Mutating a minibinder against the ISCaje6 transposase

Target, the IS1595 family transposase ISCaje6 from Bacillus altitudinis (possibly one domain of it): MKKGTYFFIIILMLFSLAGCRADDRVNNAKVTIGKSQKFSEEEIKDAIECTKEKFEIFDGCTLTDIRYDEEKSNKLTQSYLEYGGGYEAGNTADNVVVLMSNFEVDSSGGDGSLEPNSTYTDWQWDLVKNIKTGKWEVVDWGY

Starting binder, 83 residues: MSLEEEKKELLRELYGIGKKFISGRDGLEEAKKKLRKVAKKYREYMEKSGDKDTELDKRIEAAIESRTSPGMKVLWKYVLALI

A model of the two together, with the target as the first chain:
């Protein structure tokens, strides 16, 4: 009866591999919200949720942490505004946030654009708050 | 446009090339193709302006000639330090 045992074990292994769902890929991330003089905690939480939604296009990746650090966000905001097209798009420091994150990539390498079986650290997410709707949008990313 | 604005526009082009490469959205050969165009513009800018930043020119050339990614990563870090 060993063939039935192998079949059951194979099915369990396949179910374990299929257990990496989109909500599992973002919802176990460690969230760190530093002090802010620019944004309320709720505004920063909204930006983090917006980023988690965008992260769903990163197939085969698992978000391990996401962080707001105001000093880093302010510095990277200026890079986005001056060199990343932010001022040309009509943005200012008042409606831009940059979040930091780490994530892991499985053997697929995402859509083939990322390194398989690797960890990315200090990955940046540039977000802009839409003045008309009050909603955040991810407009760029990288490190 | 002024020489200051021309240099800033060149730095914007370098920033965009680097960010697309480092984020995996562009491969090495696509990044190098874009970089060759910027390298020509930067050398013309240096001739007009008397700008002595030969380190940027060297790092651009090293990235173009590299068969692997380290040259682009070094250039990216240098561009970030300039801005």
């Amino acid at each position: 009866m060993k063939k039935g045992t192998y079949f059951f074990i194979i099915i369990l292994m396949l179910f374990s591999l299929a257990g990496c769902r989109a909500d599992d890929r973002v919802n176990n991330a460690k969230v760190t919200i530093g002090k802010s003089q620019k944004f309320s905690e709720e505004e920063i939480k909204d930006a983090i949720e917006c980023t988690k939604e965008k992260f769903e296009i990163f197939d085969g990746c698992t978000l391990t942490d996401i962080r707001y650090d105001e000093e880093k966000s302010n510095k990277l905001t200026q890079s986005y505004l001056e060199y990343g097209g932010g001022y040309e798009a009509g943005n200012t420091a008042d409606n831009v946030v940059v979040l930091m994150s780490n994530f892991e990539v499985d053997s697929s390498g995402g859509d083939g654009s990322l390194e398989p079986n690797s960890t990315y650290t200090d990955w940046q997410w540039d977000l802009v708050k839409n003045i008309k709707t009050g909603k955040w949008e991810v407009v760029d990313w990288g490190y | 446009m002024s020489l200051e604005e021309e240099k800033k526009e060149l730095l914007r082009e370098l920033y965009g090339i680097g960010k697309k490469f480092i984020s995996g959205r562009d491969g090495l050969e696509e990044a190098k193709k874009k970089l060759r165009k910027v390298a020509k513009k930067y050398r013309e800018y240096m001739e007009k302006s008397g700008d002595k930043d030969t380190e940027l020119d060297k790092r651009i050339e090293a990235a173009i000639e590299s068969r692997t990614s380290p040259g682009m990563k070094v250039l990216w870090k240098y561009v970030l330090a300039l801005i």

The binder's first helix spans two target patches: a helical one around Glu82 and Tyr83, and one of strands and loop around Trp123, Asp140, Trp141 and Tyr143. All structures and binding changes here are computed predictions, not observations. Each trial is compared with the parent sequence, the best design so far. Mutated residues are always the binder's.

Trial 1. Arg25, in a loop, forms a salt bridge with target Asp140, lies against Trp141 and hydrogen-bonds to its backbone. What does Arg25 to His do?

Result: It ranks far lower, with no reliable complex predicted. Shorter and mostly neutral, histidine probably cannot replace arginine's reach and charge.

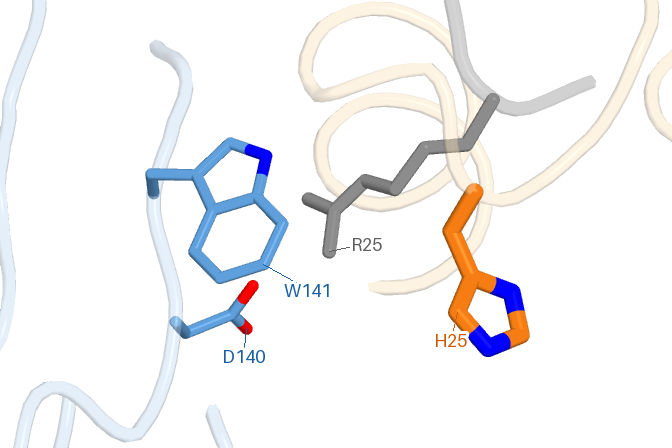
Arg25 to His near Asp140 and Trp141, with the old side chain gray, the new one orange and target residues blue. The close-ups each come from a single predicted structure, whose polar contacts are dashed; only those that persist from model to model count as bonds in the text.

Trial 2. Ile83, the binder's last residue, rests against the target's Tyr83. How does Ile83 to Gln fare?

Result: The calculation strongly disfavors it and finds no convincing bound arrangement. A polar amide may be a poor partner for the ring.

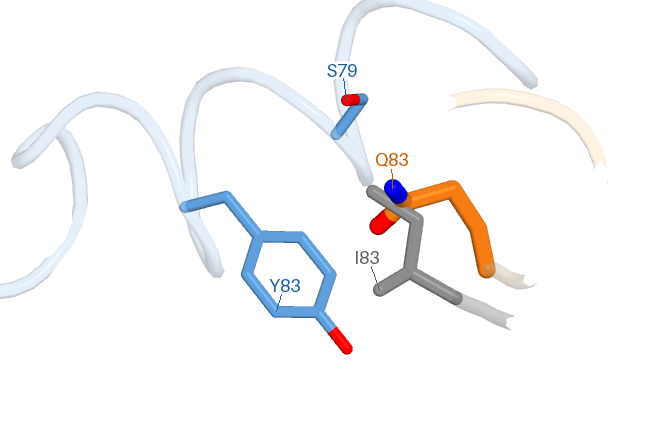
Ile83 to Gln near target Ser79 and Tyr83.

Trial 3. Leu11, in the first helix, also touches target Tyr83. What follows from Leu11 to Ala?

Result: This is expected to hurt greatly, and the binder's placement becomes uncertain. A lone methyl group likely leaves a gap beside the ring.

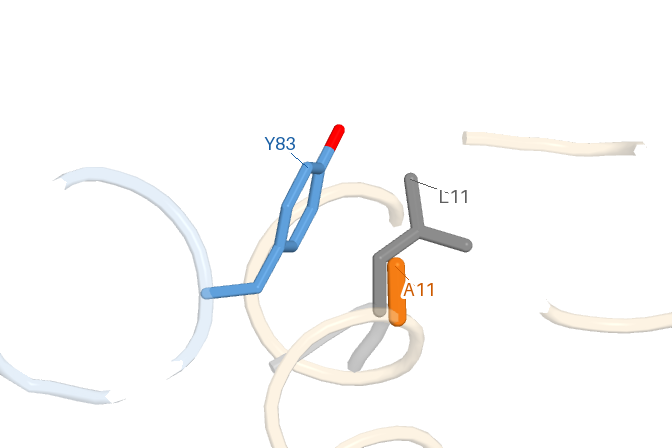
Leu11 to Ala near target Tyr83.

Trial 4. Tyr15, a helical turn along, lies against target Tyr83 and Gly84. What about Tyr15 to Phe?

Result: It ranks much lower, without a dependable docking. Only the hydroxyl is removed, and the parent's contacts do not explain why that matters.

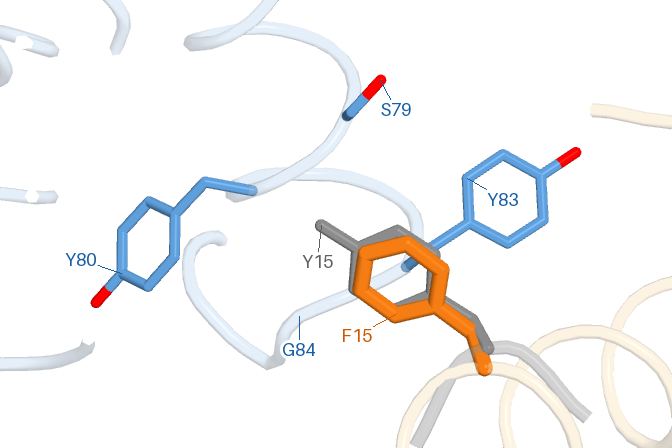
Tyr15 to Phe near target Ser79, Tyr80, Tyr83 and Gly84.

Trial 5. With Tyr15 still against target Tyr83 and Gly84, how does Tyr15 to Asn compare?

Result: It is heavily disfavored, and no trustworthy complex emerges. The position may need both the ring and its polar tip.

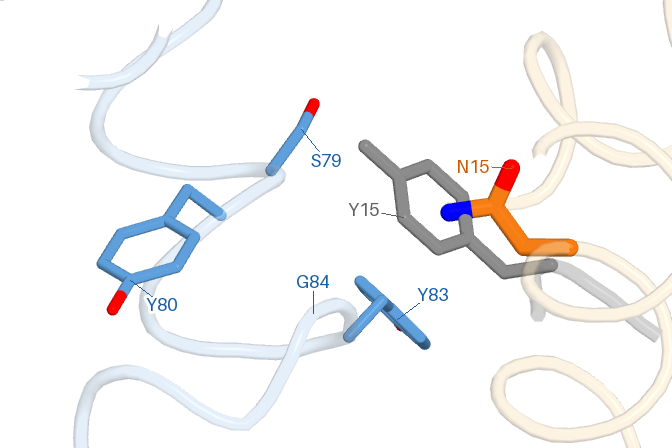
Tyr15 to Asn, overlaid on the parent's pose, near target Ser79, Tyr80, Tyr83 and Gly84.

Trial 6. Lys73, in the fourth helix, makes no lasting contact with the target. What does Lys73 to Pro do?

Result: The mutant ranks far lower and cannot be placed with confidence. Proline may disrupt this helix, whose Trp76 touches target Tyr143.

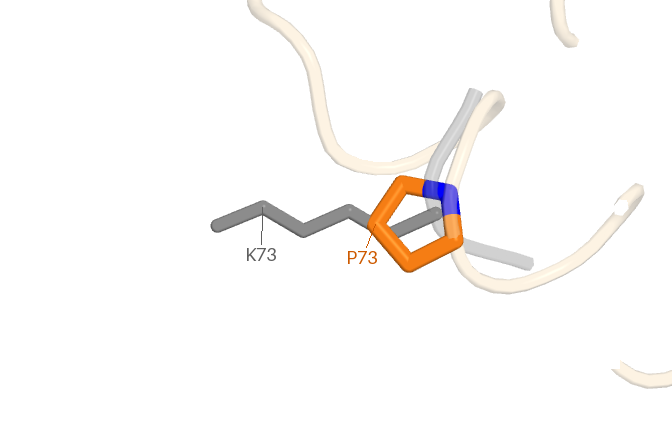
Lys73 to Pro, overlaid on the parent's pose, with no target residue nearby.

Trial 7. Leu11 sits against target Tyr83. What is the effect of Leu11 to Tyr?

Result: It is expected to hurt. Tyrosine keeps the contact, but binder Lys19 loses its salt bridge with target Asp140. The polar tip may fit poorly here.

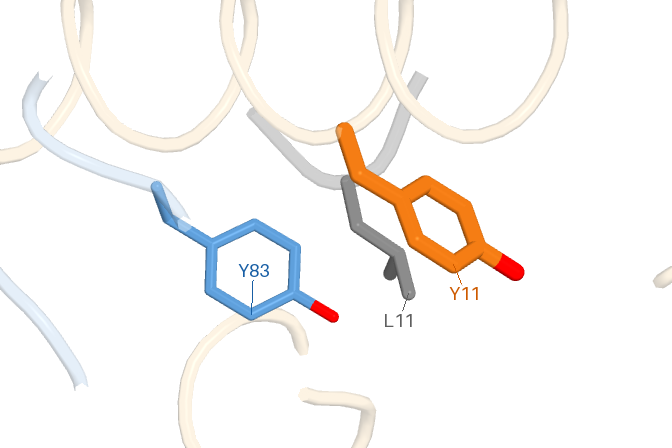
Leu11 to Tyr near target Tyr83.

Trial 8. Arg12, in the first helix, hydrogen-bonds to the backbone of target Glu82 and leans on Tyr83. How does Arg12 to Asp fare?

Result: The calculation ranks it far lower and gives no credible complex. Target Glu82 and Glu88 probably repel the short, negative side chain.

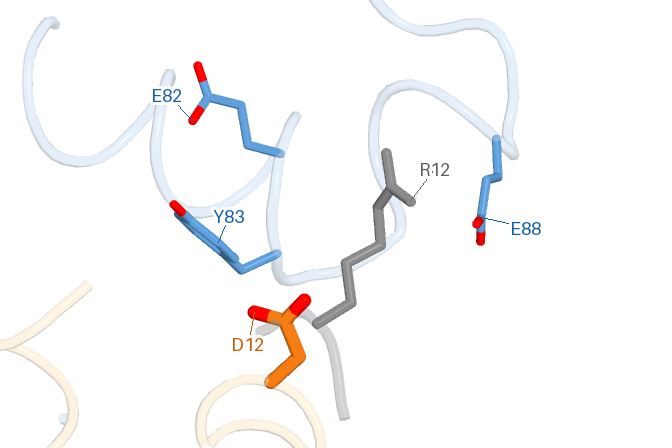
Arg12 to Asp near target Glu82, Tyr83 and Glu88.

Trial 9. Binder Ile83 contacts target Tyr83. What happens with Ile83 to Ala?

Result: It is strongly disfavored, leaving the binding geometry unresolved. Alanine is nonpolar, so size seems to matter here too.

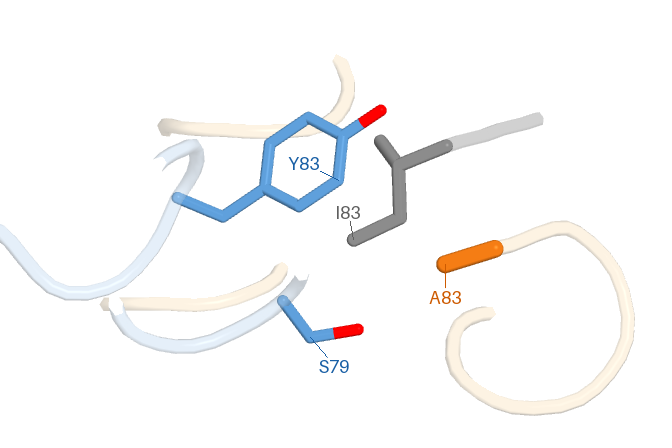
Ile83 to Ala near target Ser79 and Tyr83.

Trial 10. Pro70, in the fourth helix, has no persistent target contact. What comes of Pro70 to Ala?

Result: It ranks far higher and becomes the parent sequence. Alanine also stays clear of the target, so contacts do not explain the gain. It may steady the helix by restoring a backbone NH.

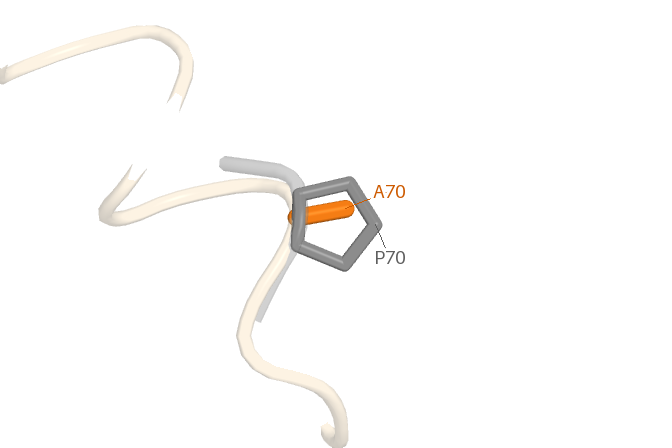
Pro70 to Ala, with no target residue nearby.

Trial 11. Lys73 has no steady partner on the target. How does Lys73 to Met affect the new parent?

Result: The calculation disfavors it. Methionine finds no partner either, although binder Lys19 now touches target Gly142. The contacts leave the decline unexplained.

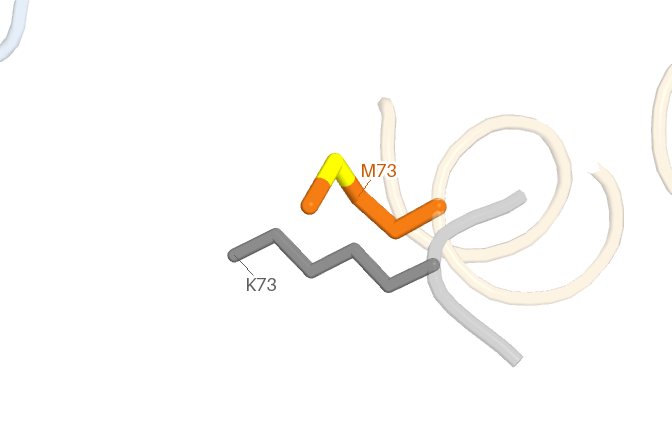
Lys73 to Met, with no target residue nearby.

Trial 12. Arg12 meets target Tyr83 and the backbone of Glu82. What does Arg12 to Lys change?

Result: It is expected to help and is carried forward. Lysine gives up the backbone hydrogen bond, stays against Tyr83 and forms a salt bridge with target Glu88. Pairing charges on this acidic patch is the likely benefit.

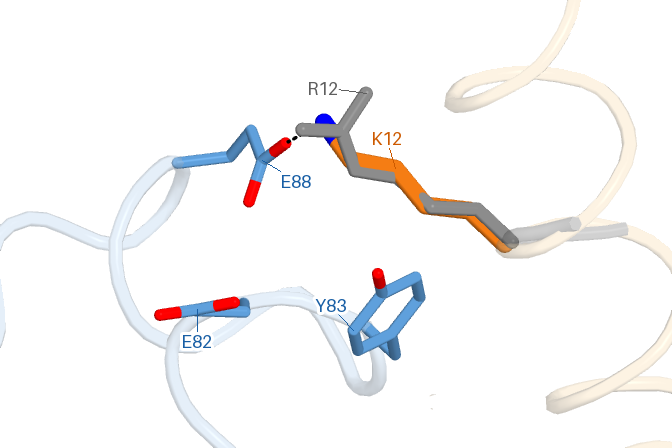
Arg12 to Lys near target Glu82, Tyr83 and Glu88.

Trial 13. Ser23, in the first helix, nestles against target Trp123 and Trp141. How does Ser23 to Gln compare?

Result: It ranks much lower, and the modelled docking is unreliable. Glutamine may be too long for the space beside these rings.

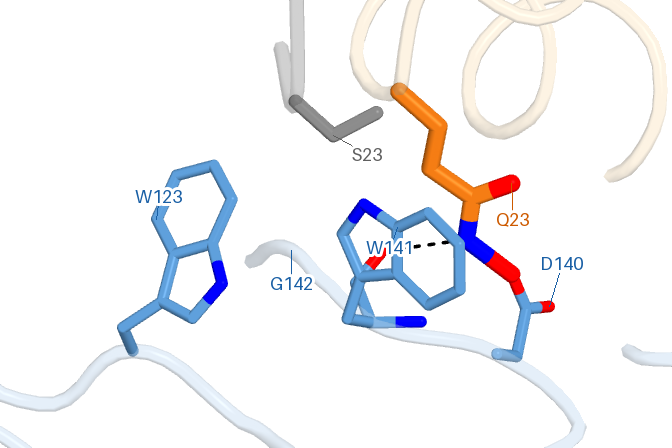
Ser23 to Gln near target Trp123, Asp140, Trp141 and Gly142.

Trial 14. Leu11 rests on target Tyr83. What about Leu11 to Ile?

Result: The mutation is disfavored, though the contact survives. Isoleucine branches closer to the backbone, which may suit the helix or the packing less well.

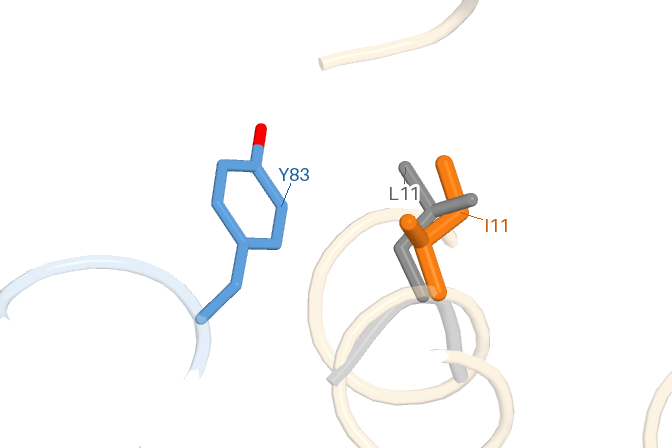
Leu11 to Ile near target Tyr83.

Trial 15. At the same contact with target Tyr83, what does Leu11 to Phe do?

Result: The ranking is essentially unchanged, so leucine stays. Phenylalanine touches Tyr83, and binder Lys8 gains packing against target Glu82. There seems to be room for a ring, which points to the hydroxyl as tyrosine's drawback.

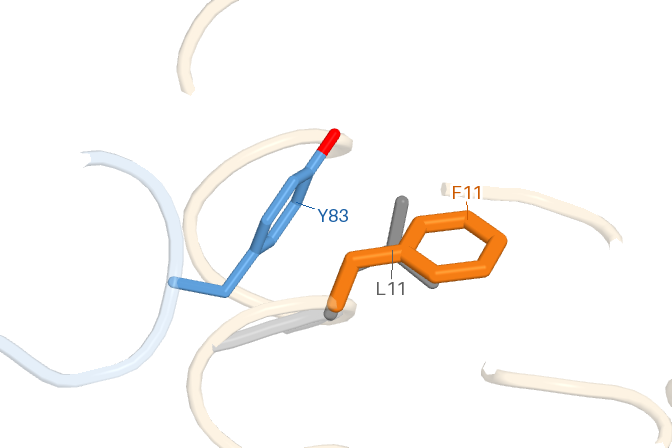
Leu11 to Phe near target Tyr83.

Trial 16. Binder Ile83 lies against target Tyr83. How does Ile83 to Ser fare?

Result: It ranks far lower. Serine still touches Tyr83 and hydrogen-bonds to target Ser79. Among other shifts, binder Ser23 loses target Trp123, and binder Arg25 loses its backbone bond to Trp141. A new hydrogen bond apparently cannot replace nonpolar bulk.

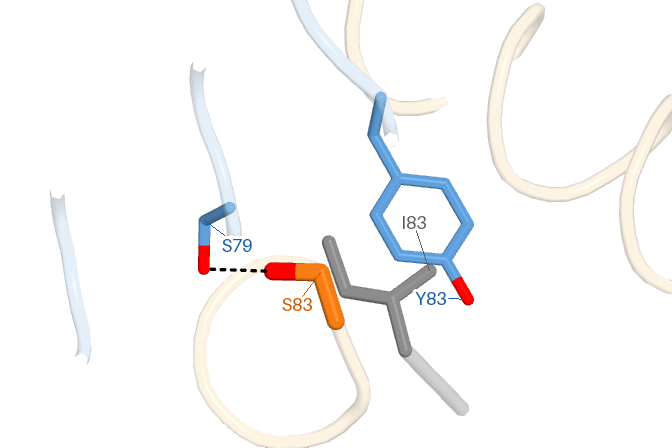
Ile83 to Ser near target Ser79 and Tyr83.

Trial 17. Arg25 pairs with target Asp140 and holds Trp141 through packing and a backbone hydrogen bond. What follows from Arg25 to Phe?

Result: It is expected to hurt badly. The ring meets target Trp123 and Trp141 but makes neither polar interaction. Neighboring contacts rearrange, and binder Trp76 leaves target Tyr143. As with histidine, a ring seems no substitute for arginine's charged tip.

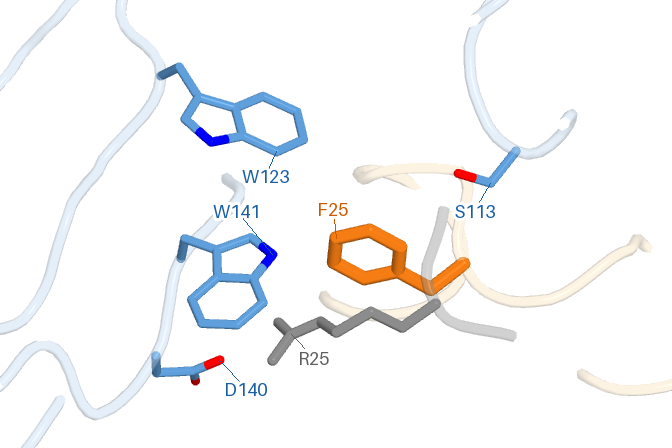
Arg25 to Phe near target Ser113, Trp123, Asp140 and Trp141.

Trial 18. Ile22, in the first helix, touches target Tyr143. What is the effect of Ile22 to Val?

Result: The two rank about equally, and isoleucine is kept. Valine still reaches Tyr143, so the extra carbon appears to add little.

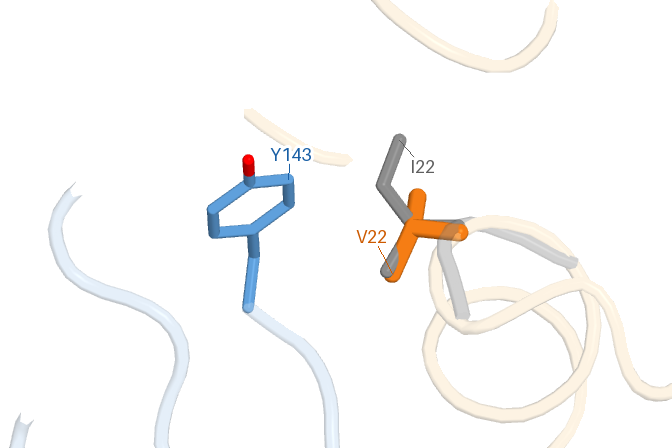
Ile22 to Val near target Tyr143.

Trial 19. With Ile22 against target Tyr143, what does Ile22 to Thr do?

Result: The calculation favors it, and it is kept. Threonine preserves the packing and hydrogen-bonds to the backbone of Tyr143. Binder Tyr15 gains target Ser79, while binder Lys19 trades its Asp126 salt bridge and Asp140 packing for a hydrogen bond to target Gln124. Since similarly sized valine made no difference, the hydroxyl probably accounts for the gain.

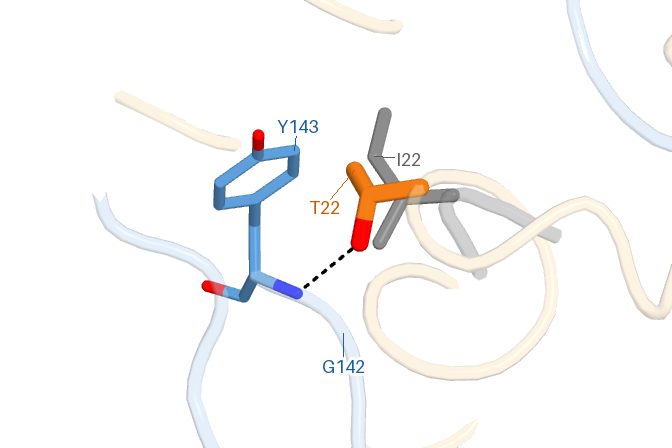
Ile22 to Thr near target Gly142 and Tyr143.

The best design combines Pro70 to Ala, Arg12 to Lys and Ile22 to Thr. It ranks far higher than the start, with a confidently predicted interface.

Final sequence: MSLEEEKKELLKELYGIGKKFTSGRDGLEEAKKKLRKVAKKYREYMEKSGDKDTELDKRIEAAIESRTSAGMKVLWKYVLALI

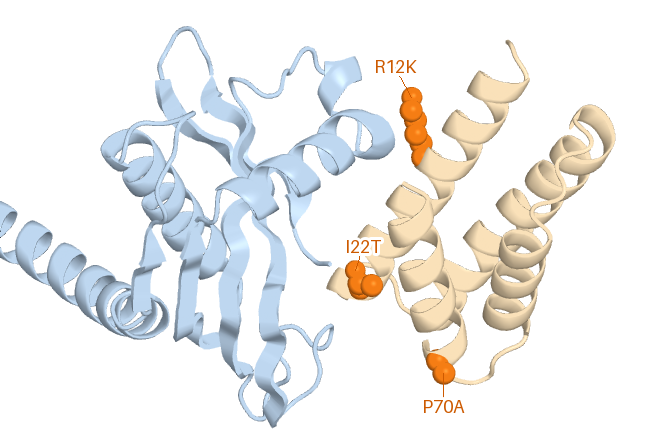
The final complex, with the target pale blue, the binder pale orange and the mutated side chains as orange spheres.

At the helical patch, the predictions favor surrounding target Tyr83 with leucine or phenylalanine at binder position 11, tyrosine at 15 and isoleucine at 83. They prefer a positive charge at 12, especially lysine, which pairs with target Glu88. At the other patch they favor small serine at 23 against target Trp123 and Trp141, arginine at 25 for Asp140 and Trp141, and threonine at 22 for the Tyr143 backbone. Binder Lys8, Lys19 and Trp76 also contact the target but were not varied.

The predictions disfavor small or polar replacements at 11 and 83, isoleucine at 11, an acid at 12, losing tyrosine at 15, a longer side chain at 23 and rings at 25. Away from the interface, they favor a fourth helix with alanine at 70, lysine at 73 and proline at neither.